The binder, a 118-residue nanobody, covered a patch of strands, loops and a short helical stretch on a DUF3846 domain-containing protein from an unclassified Fibrobacter. The patch had a hydrophobic center and a polar, partly charged rim. All complexes here were modeled, so both contacts and outcomes are predictions rather than measurements.

Target sequence: MKIKAFLIDVIGGNSRVVEIENKLEDYYRELHCELIDIQSRKVGKKVFDIICDDEGLMKEDNKISAIDNLGAPMFVGNLLVVNCKDGVETGLEDDEIEYVRERVQKLCTRNFPEGYEMLTQVEYC

Starting binder: EVQLVESGGGLVQPGGSLTLSCAASGFSVSKAFMAWYRQAPGKKRELVAGILPNGDTYYMDSVKGRFTISRDNAKNSVYLQMNSLRAEDTAVYYCAAFLDISKGEGYWGQGTLVTVSS

This is the structural model for those sequences.
């Protein structure tokens, strides 16, 4: 069964909705990794699960992919944002997709002066 | 044992410059997200600048063009060059190291006070 996730694609530079099966192979493909971590976070005032590369900081092509309200980094590398119901990752509804999209902003760094899209307003639960 | 020791804080006039240093032990600075945070009285601690293992740098908007983070792997140290200082830069500055950003746990130095005043 496919679910809607919001992909923060710092490798490709753009964010978008993807339809994936809730399976490790789909996570590995979108995140470009072989070991994932799942962390619950507030994005704005709503809670989501964020799936990330567990080894992302060690990768040569690191990019900050999420920041808090004070600009502090929260994640590195591609992210999948999903809902969580009863401890199970589930798909995003259309209003949740737009809520997340509204909190995506462009980041420019020394290495990437043209910038890429990242998630903002990420806080610990 | 991981240790971070800051130095270089002090009193400086507006428009002045100051260099902060952070000597690290117990890990390689080239393998961590190294960062400077600051905390002004009555405010939350906020990120000022960071440097990723790959060397890319990140700055809060209010310090871009005035502050520069750098890393010396041979000395296992991180620096913050602060130019064109303003009164609002007054804070305790902390060196921080994150071996895994997403877990939110980091190592912190003791802090060094920077006061910008006439």
């Amino acid at each position: 069964m496919k679910i809607k996730a919001f992909l923060i694609d710092v490798i490709g530079g753009n964010s978008r909705v993807v339809e994936i099966e809730n399976k490790l192979e789909d996570y590995y493909r979108e995140l470009h990794c072989e070991l994932i971590d799942i962390q619950s976070r507030k994005v704005g005032k709503k809670v989501f699960d964020i799936i990330c590369d567990d080894e992302g900081l060690m990768k040569e092509d690191n990019k900050i992919s999420a920041i808090d309200n004070l600009g502090a980094p929260m994640f590195v590398g591609n992210l999948l944002v999903v809902n969580c119901k009863d401890g199970v990752e589930t798909g995003l509804e259309d209003d949740e997709i737009e809520y997340v999209r509204e909190r995506v902003q462009k980041l420019c760094t020394r290495n990437f002066p043209e910038g890429y899209e990242m998630l903002t307003q990420v806080e610990y639960c | 044992e991981v240790q971070l020791v800051e130095s270089g804080g002090g009193l400086v006039q507006p428009g002045g410059s100051l260099t902060l240093s952070c000597a690290a032990s117990g890990f390689s600075v080239s393998k961590a997200f190294m960062a400077w945070y600051r905390q002004a009285p009555g405010k939350k601690r906020e990120l000022v600048a960071g440097i990723l293992p790959n060397g890319d740098t990140y700055y809060m908007d209010s310090v871009k063009g005035r502050f520069t983070i750098s890393r010396d792997n041979a000395k296992n140290s991180v620096y913050l060059q602060m130019n064109s200082l303003r009164a609002e830069d007054t804070a305790v500055y902390y060196c921080a190291a994150f071996l895994d950003i997403s877990k939110g746990e980091g190592y912190w130095g003791q802090g060094t006070l920077v006061t910008v005043s006439s």

Residues are numbered sequentially along each chain, not by an antibody scheme. At the start, binder Phe33 and Ile101 lay against target Leu57 and Pro73, binder Tyr58 rested on target Ile64 and Leu107, and binder Lys103 formed a salt bridge with target Asp54. Each mutant was made from the best design so far, called the template.

## Mutant 1: Y58L+L99I

If tested, Y58L+L99I should come out far behind the template. No reliable binding arrangement emerged. In CDR2, Tyr58 had supplied both ring packing and a hydrogen bond to the backbone of target Gly71, whereas Leu99 in CDR3 only grazed target Leu57. Losing the tyrosine seemed the likelier cause, but the changes were not separated.

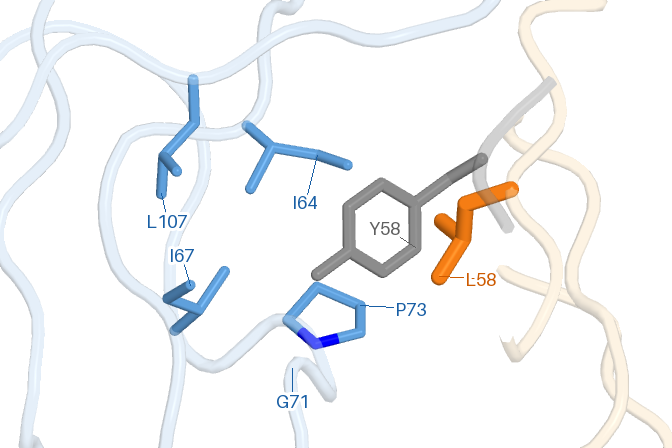
Y58L near target Ile64, Gly71 and Leu107, with the old side chain gray, the new one orange and target residues blue. Only one of the repeated predictions is pictured each time, with dashes for its possible hydrogen bonds; only those that persist from model to model count as bonds in the text.

## Mutant 2: F33G+P53F+F98Y

F33G+P53F+F98Y was evaluated for binding, and the predicted effect was strongly unfavorable. The binder could not be placed with confidence. Phe33 in CDR1 and Pro53 in CDR2 had both leaned on target Leu57, which Phe98 in CDR3 just reached. Glycine may have left a hollow, or the new phenylalanine may have crowded the surface.

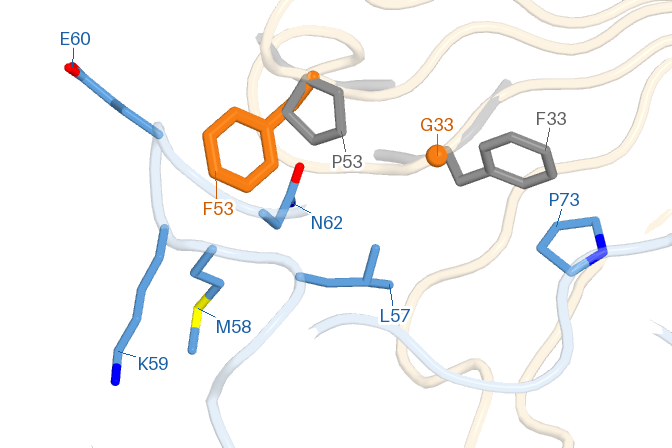
P53F and F33G near target Leu57, Met58 and Pro73.

## Mutant 3: F98Y

F98Y alone tended to improve modeled binding and became the template. The ring went from brushing target Leu57 to resting on Pro73, a common pairing of aromatic and proline rings. Elsewhere, binder Phe33 reached target Ile64, and binder Leu47 and Thr57 gained backbone hydrogen bonds to target Leu70 and Arg110, respectively. These gains apparently outweighed the loss of Leu47's packing and of Tyr58's bond to target Gly71.

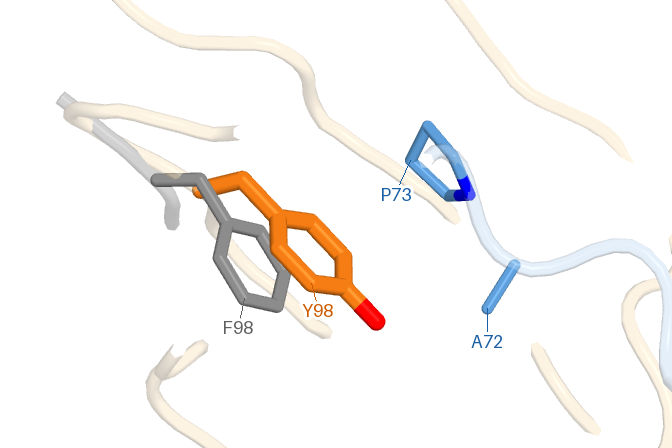
F98Y beside target Ala72 and Pro73.

## Mutant 4: N54S+D100S

All told, N54S+D100S was predicted to bind more strongly, and both changes were kept. In CDR2, Ser54 gave up the asparagine's hydrogen bonds to target Glu60 and Asn62 and only skimmed Glu60. In CDR3, Ser100 made little contact but removed a negative charge from beside target Asp54. Relieved repulsion was a plausible contributor, as were new hydrogen bonds from binder Tyr58 to target Ile64 and Tyr116, and from binder Ser102 to target Asp37.

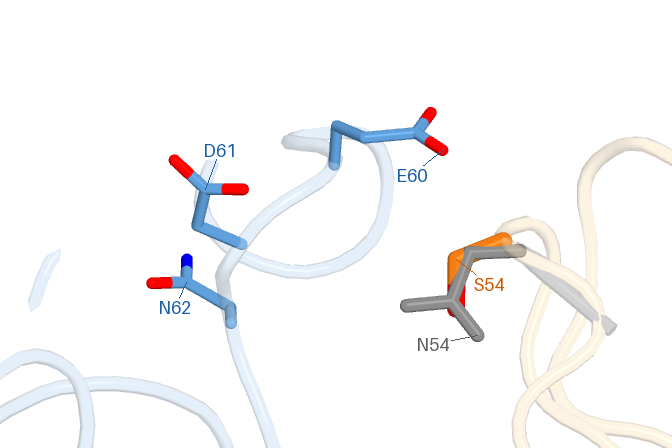
N54S beside target Glu60, Asp61 and Asn62.

## Mutant 5: P53V+Y58M+G104Y

P53V+Y58M+G104Y would be expected to trail the template by a wide margin. Val53 lost the proline's fit against target Leu57 and Met58. Methionine at binder position 58 still met target Ile64 but lacked the tyrosine's hydrogen bonds. In CDR3, Tyr104 hardly engaged target Tyr124, much like the glycine before it. Either CDR2 loss could have explained the drop.

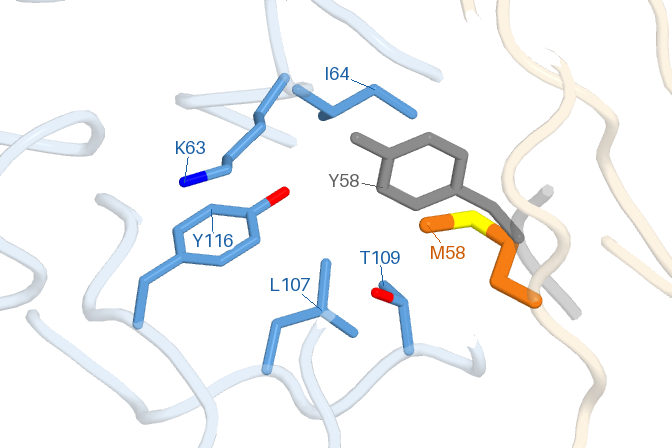
Y58M among target Ile64, Leu107, Thr109 and Tyr116.

## Mutant 6: K31F+D56S

The computed call on K31F+D56S was strongly unfavorable, and no dependable complex was obtained. Lys31 in CDR1 had lain against target Met58, while Asp56 in CDR2 had hydrogen-bonded to target Thr109 and contacted Asn111. Serine may have been too short to hold that loop, though the bulky Phe31 could also have been responsible.

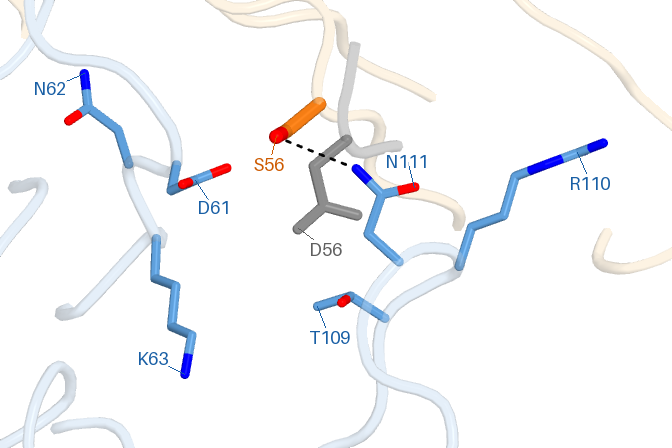
D56S near target Thr109, Arg110 and Asn111.

## Mutant 7: G106E

G106E tended to improve predicted binding and was carried forward. Gly106 in CDR3 had no lasting contact, and the glutamate only brushed target Tyr124. Binder Tyr98 also regained its contact with target Pro73, which had lapsed in the template. The benefit may have been indirect, since the glutamate's own contact explained little.

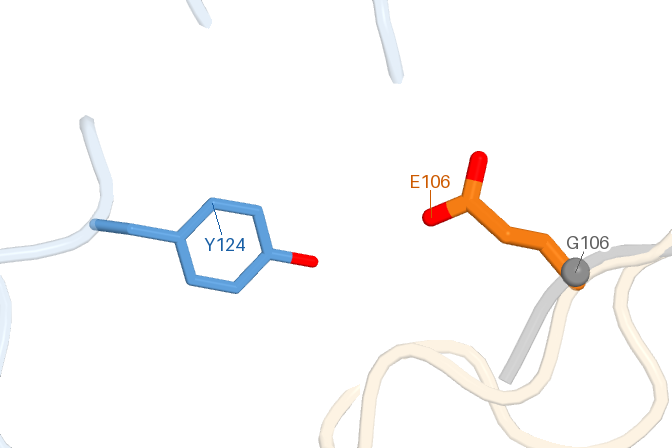
G106E beside target Tyr124.

## Mutant 8: S102R

Overall, S102R was modeled to bind far more weakly. Ser102 in CDR3 had hydrogen-bonded to target Asp37 and Arg41 while sitting against Phe75. Arginine kept those partners, formed salt bridges with target Asp37 and Asp54, and reached Cys52 and Asp53, so the local contacts did not explain the result. Fitting the long side chain may have shifted the binder, whose Lys31, Tyr37 and Lys44 all lost contacts.

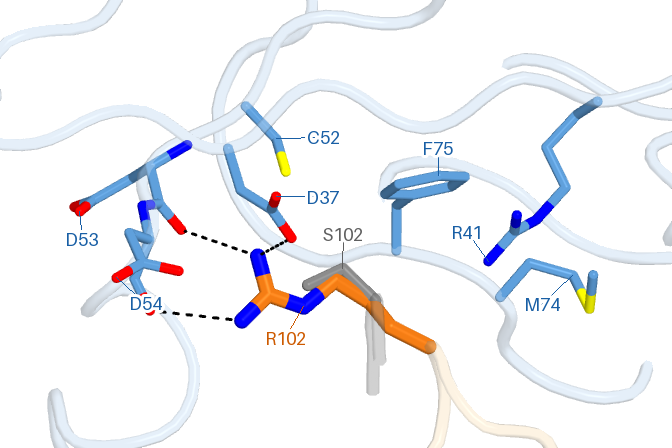
S102R among target Asp37, Arg41, Asp54 and Phe75.

## Mutant 9: K31Y+L52Y+P53Y

In a test, K31Y+L52Y+P53Y should fall far behind the template. Its position on the target remained uncertain. Binder Leu52 had fitted against target Lys63 and Ile64, Pro53 against Leu57 and Met58, and Lys31 against Met58. Three tyrosines were probably more bulk than this closely fitted region could take.

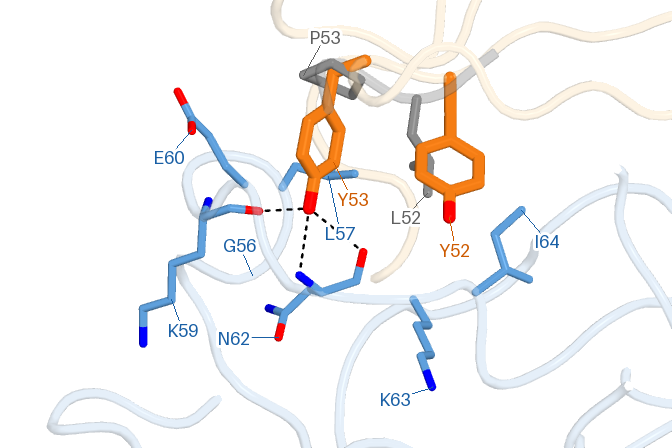
P53Y and L52Y near target Leu57, Glu60, Lys63 and Ile64.

## Mutant 10: Y98F+E106G

Y98F+E106G was assessed, and the prediction was strongly unfavorable. Phe98 left target Pro73 for a marginal contact with Leu57, Gly106 no longer reached target Tyr124, and binder Ile101 lost target Val76. This double reversal agreed with the separate gains from F98Y and G106E.

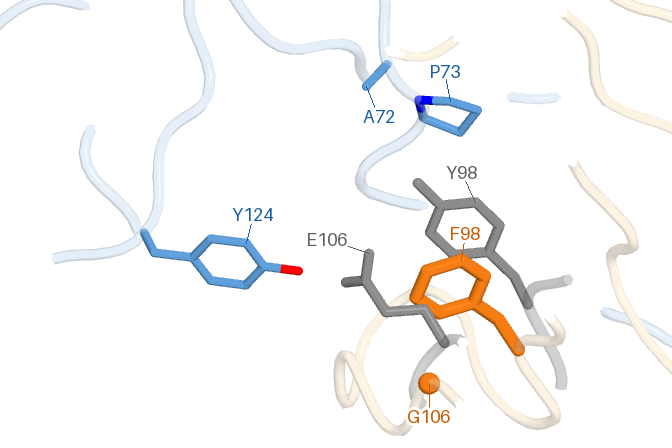
Y98F and E106G with target Ala72, Pro73 and Tyr124.

## Mutant 11: S30M+I101Y+G104V

S30M+I101Y+G104V tended to worsen computed binding sharply. Ile101 in CDR3 had spanned target Leu57 and Pro73 through Val76, and tyrosine lost Pro73 and Met74 from that set. Val104 settled against target Tyr124, while Met30 in CDR1 lost the serine's faint contact with target Met58. A flat ring may have suited the hydrophobic center less well than a branched chain, but that change was not isolated.

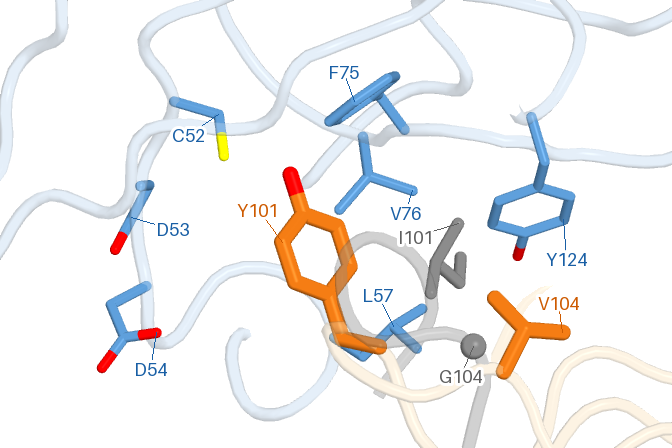
I101Y and G104V near target Leu57, Phe75, Val76 and Tyr124.

## Mutant 12: K31R+Y59I+S100H

All told, K31R+Y59I+S100H was expected to bind more strongly, and it became the template. Where Ser100 had only grazed target Leu57, histidine hydrogen-bonded to both the side chain and backbone of target Asp54. Arg31 kept the contact with target Met58. Ile59 in CDR2 lost the tyrosine's contact with target Arg110, although binder Asp56 and Thr57 gained bonds to that residue's backbone. A donor facing the aspartate offered the simplest explanation, without excluding the other changes.

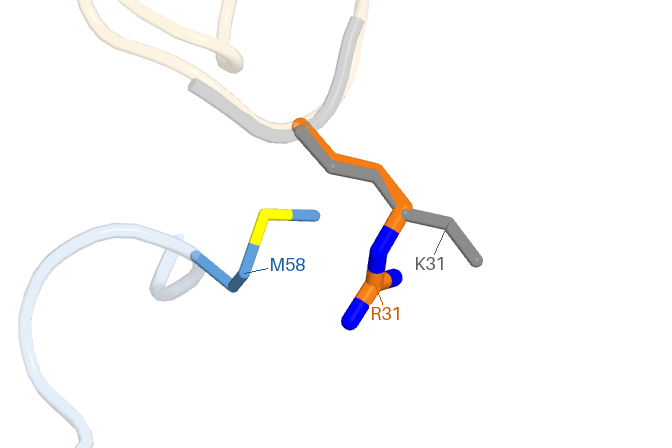
K31R beside target Met58.

## Mutant 13: F33Y

If tested, F33Y should come out about level with the template, which kept Phe33. Both rings lay against target Ile64 and Pro73, and the added hydroxyl found no hydrogen-bond partner on the target. The shared ring appeared to be what mattered.

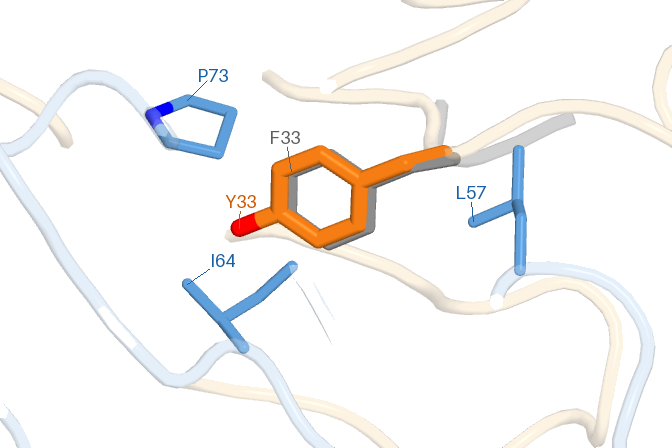
F33Y among target Leu57, Ile64 and Pro73.

## Mutant 14: S54N+I101P

For S54N+I101P, the modeled verdict was strongly unfavorable. Asn54 restored hydrogen bonds to the backbone of target Glu60 and Asn62. Pro101 contacted target Leu57, Pro73 and Met74 but lost Phe75 and Val76. New CDR3 backbone bonds to target Met74 and Tyr124, together with lost framework contacts, suggested that proline had reshaped the loop at a cost to the wider fit.

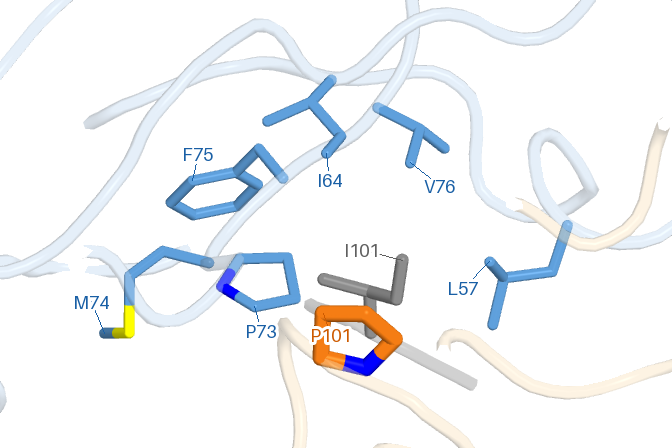
I101P near target Leu57, Pro73, Met74, Phe75 and Val76.

## Mutant 15: Y58W+G104K

Y58W+G104K tended to weaken predicted binding greatly. Trp58 spread onto target Ile67, Pro73 and Met118, but traded the tyrosine's hydrogen bonds to Ile64 and Tyr116 for a bond to Gly71. Lys104 lay against target Tyr124. Binder Phe33, Tyr37 and Lys44 each lost packing, so one or both larger side chains may have displaced other parts of the interface.

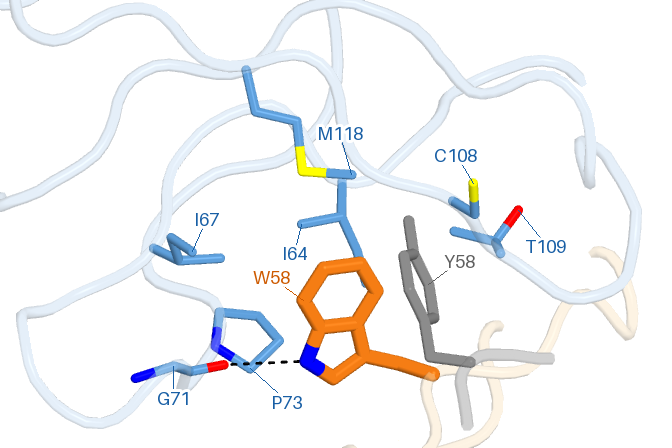
Y58W among target Ile64, Ile67, Gly71, Pro73 and Met118.

## Mutant 16: H100Y

On balance, H100Y was predicted to bind more weakly. The histidine's hydrogen bonds to target Asp54 disappeared, and tyrosine found no stable contact in their place. Tyrosine can also donate a hydrogen bond, so the histidine's reach and geometry probably mattered.

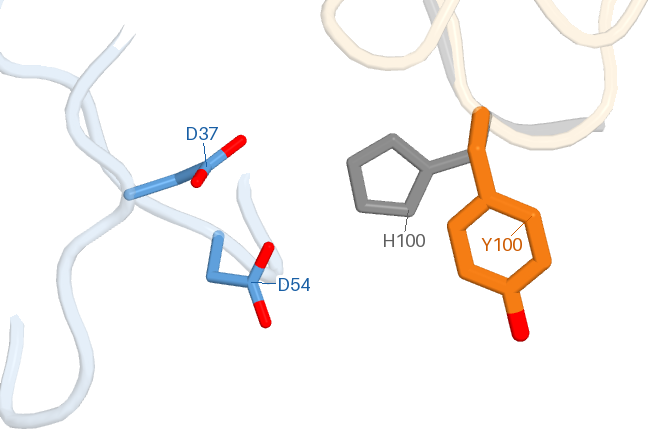
H100Y near target Asp37 and Asp54.

## What the target wants from a binder

The best design was mutant 12, which ranked far above the start and had a confidently predicted interface. Relative to the start, it carried K31R+N54S+Y59I+F98Y+D100H+G106E.

Final binder: EVQLVESGGGLVQPGGSLTLSCAASGFSVSRAFMAWYRQAPGKKRELVAGILPSGDTYIMDSVKGRFTISRDNAKNSVYLQMNSLRAEDTAVYYCAAYLHISKGEEYWGQGTLVTVSS

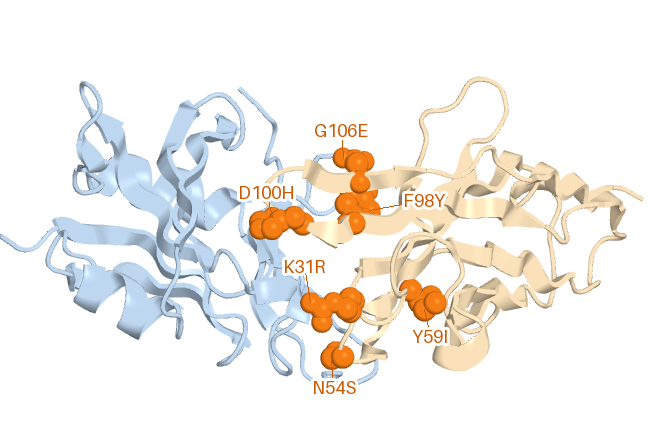
The final complex, with the target pale blue, the binder pale orange and side chains that differ from the start as orange spheres.

At the hydrophobic center, the predictions favored a branched Ile101 across target Pro73 to Val76, Tyr98 on target Pro73, and either phenylalanine or tyrosine at binder position 33. In CDR2, they favored a compact Pro53 against target Leu57 and Met58, a polar Asp56 at the target's Thr109 to Asn111 loop, and Tyr58, which combined packing with hydrogen bonds to target Ile64 and Tyr116. The evidence for binder positions 53, 56, 58 and 101 came only from combined changes.

At the acidic rim formed by target Asp37 and Asp54, the favored binder offered His100 as a hydrogen-bond partner, a small polar Ser102 and a positive Lys103. At the edge of the site, Glu106 was preferred to glycine.

The predictions argued against an acid facing target Asp54, arginine at binder position 102, and combinations that enlarged binder positions 52, 53 or 58 or replaced Ile101. Extra local contacts did not ensure a better design, and several mutants that gained them lost packing elsewhere.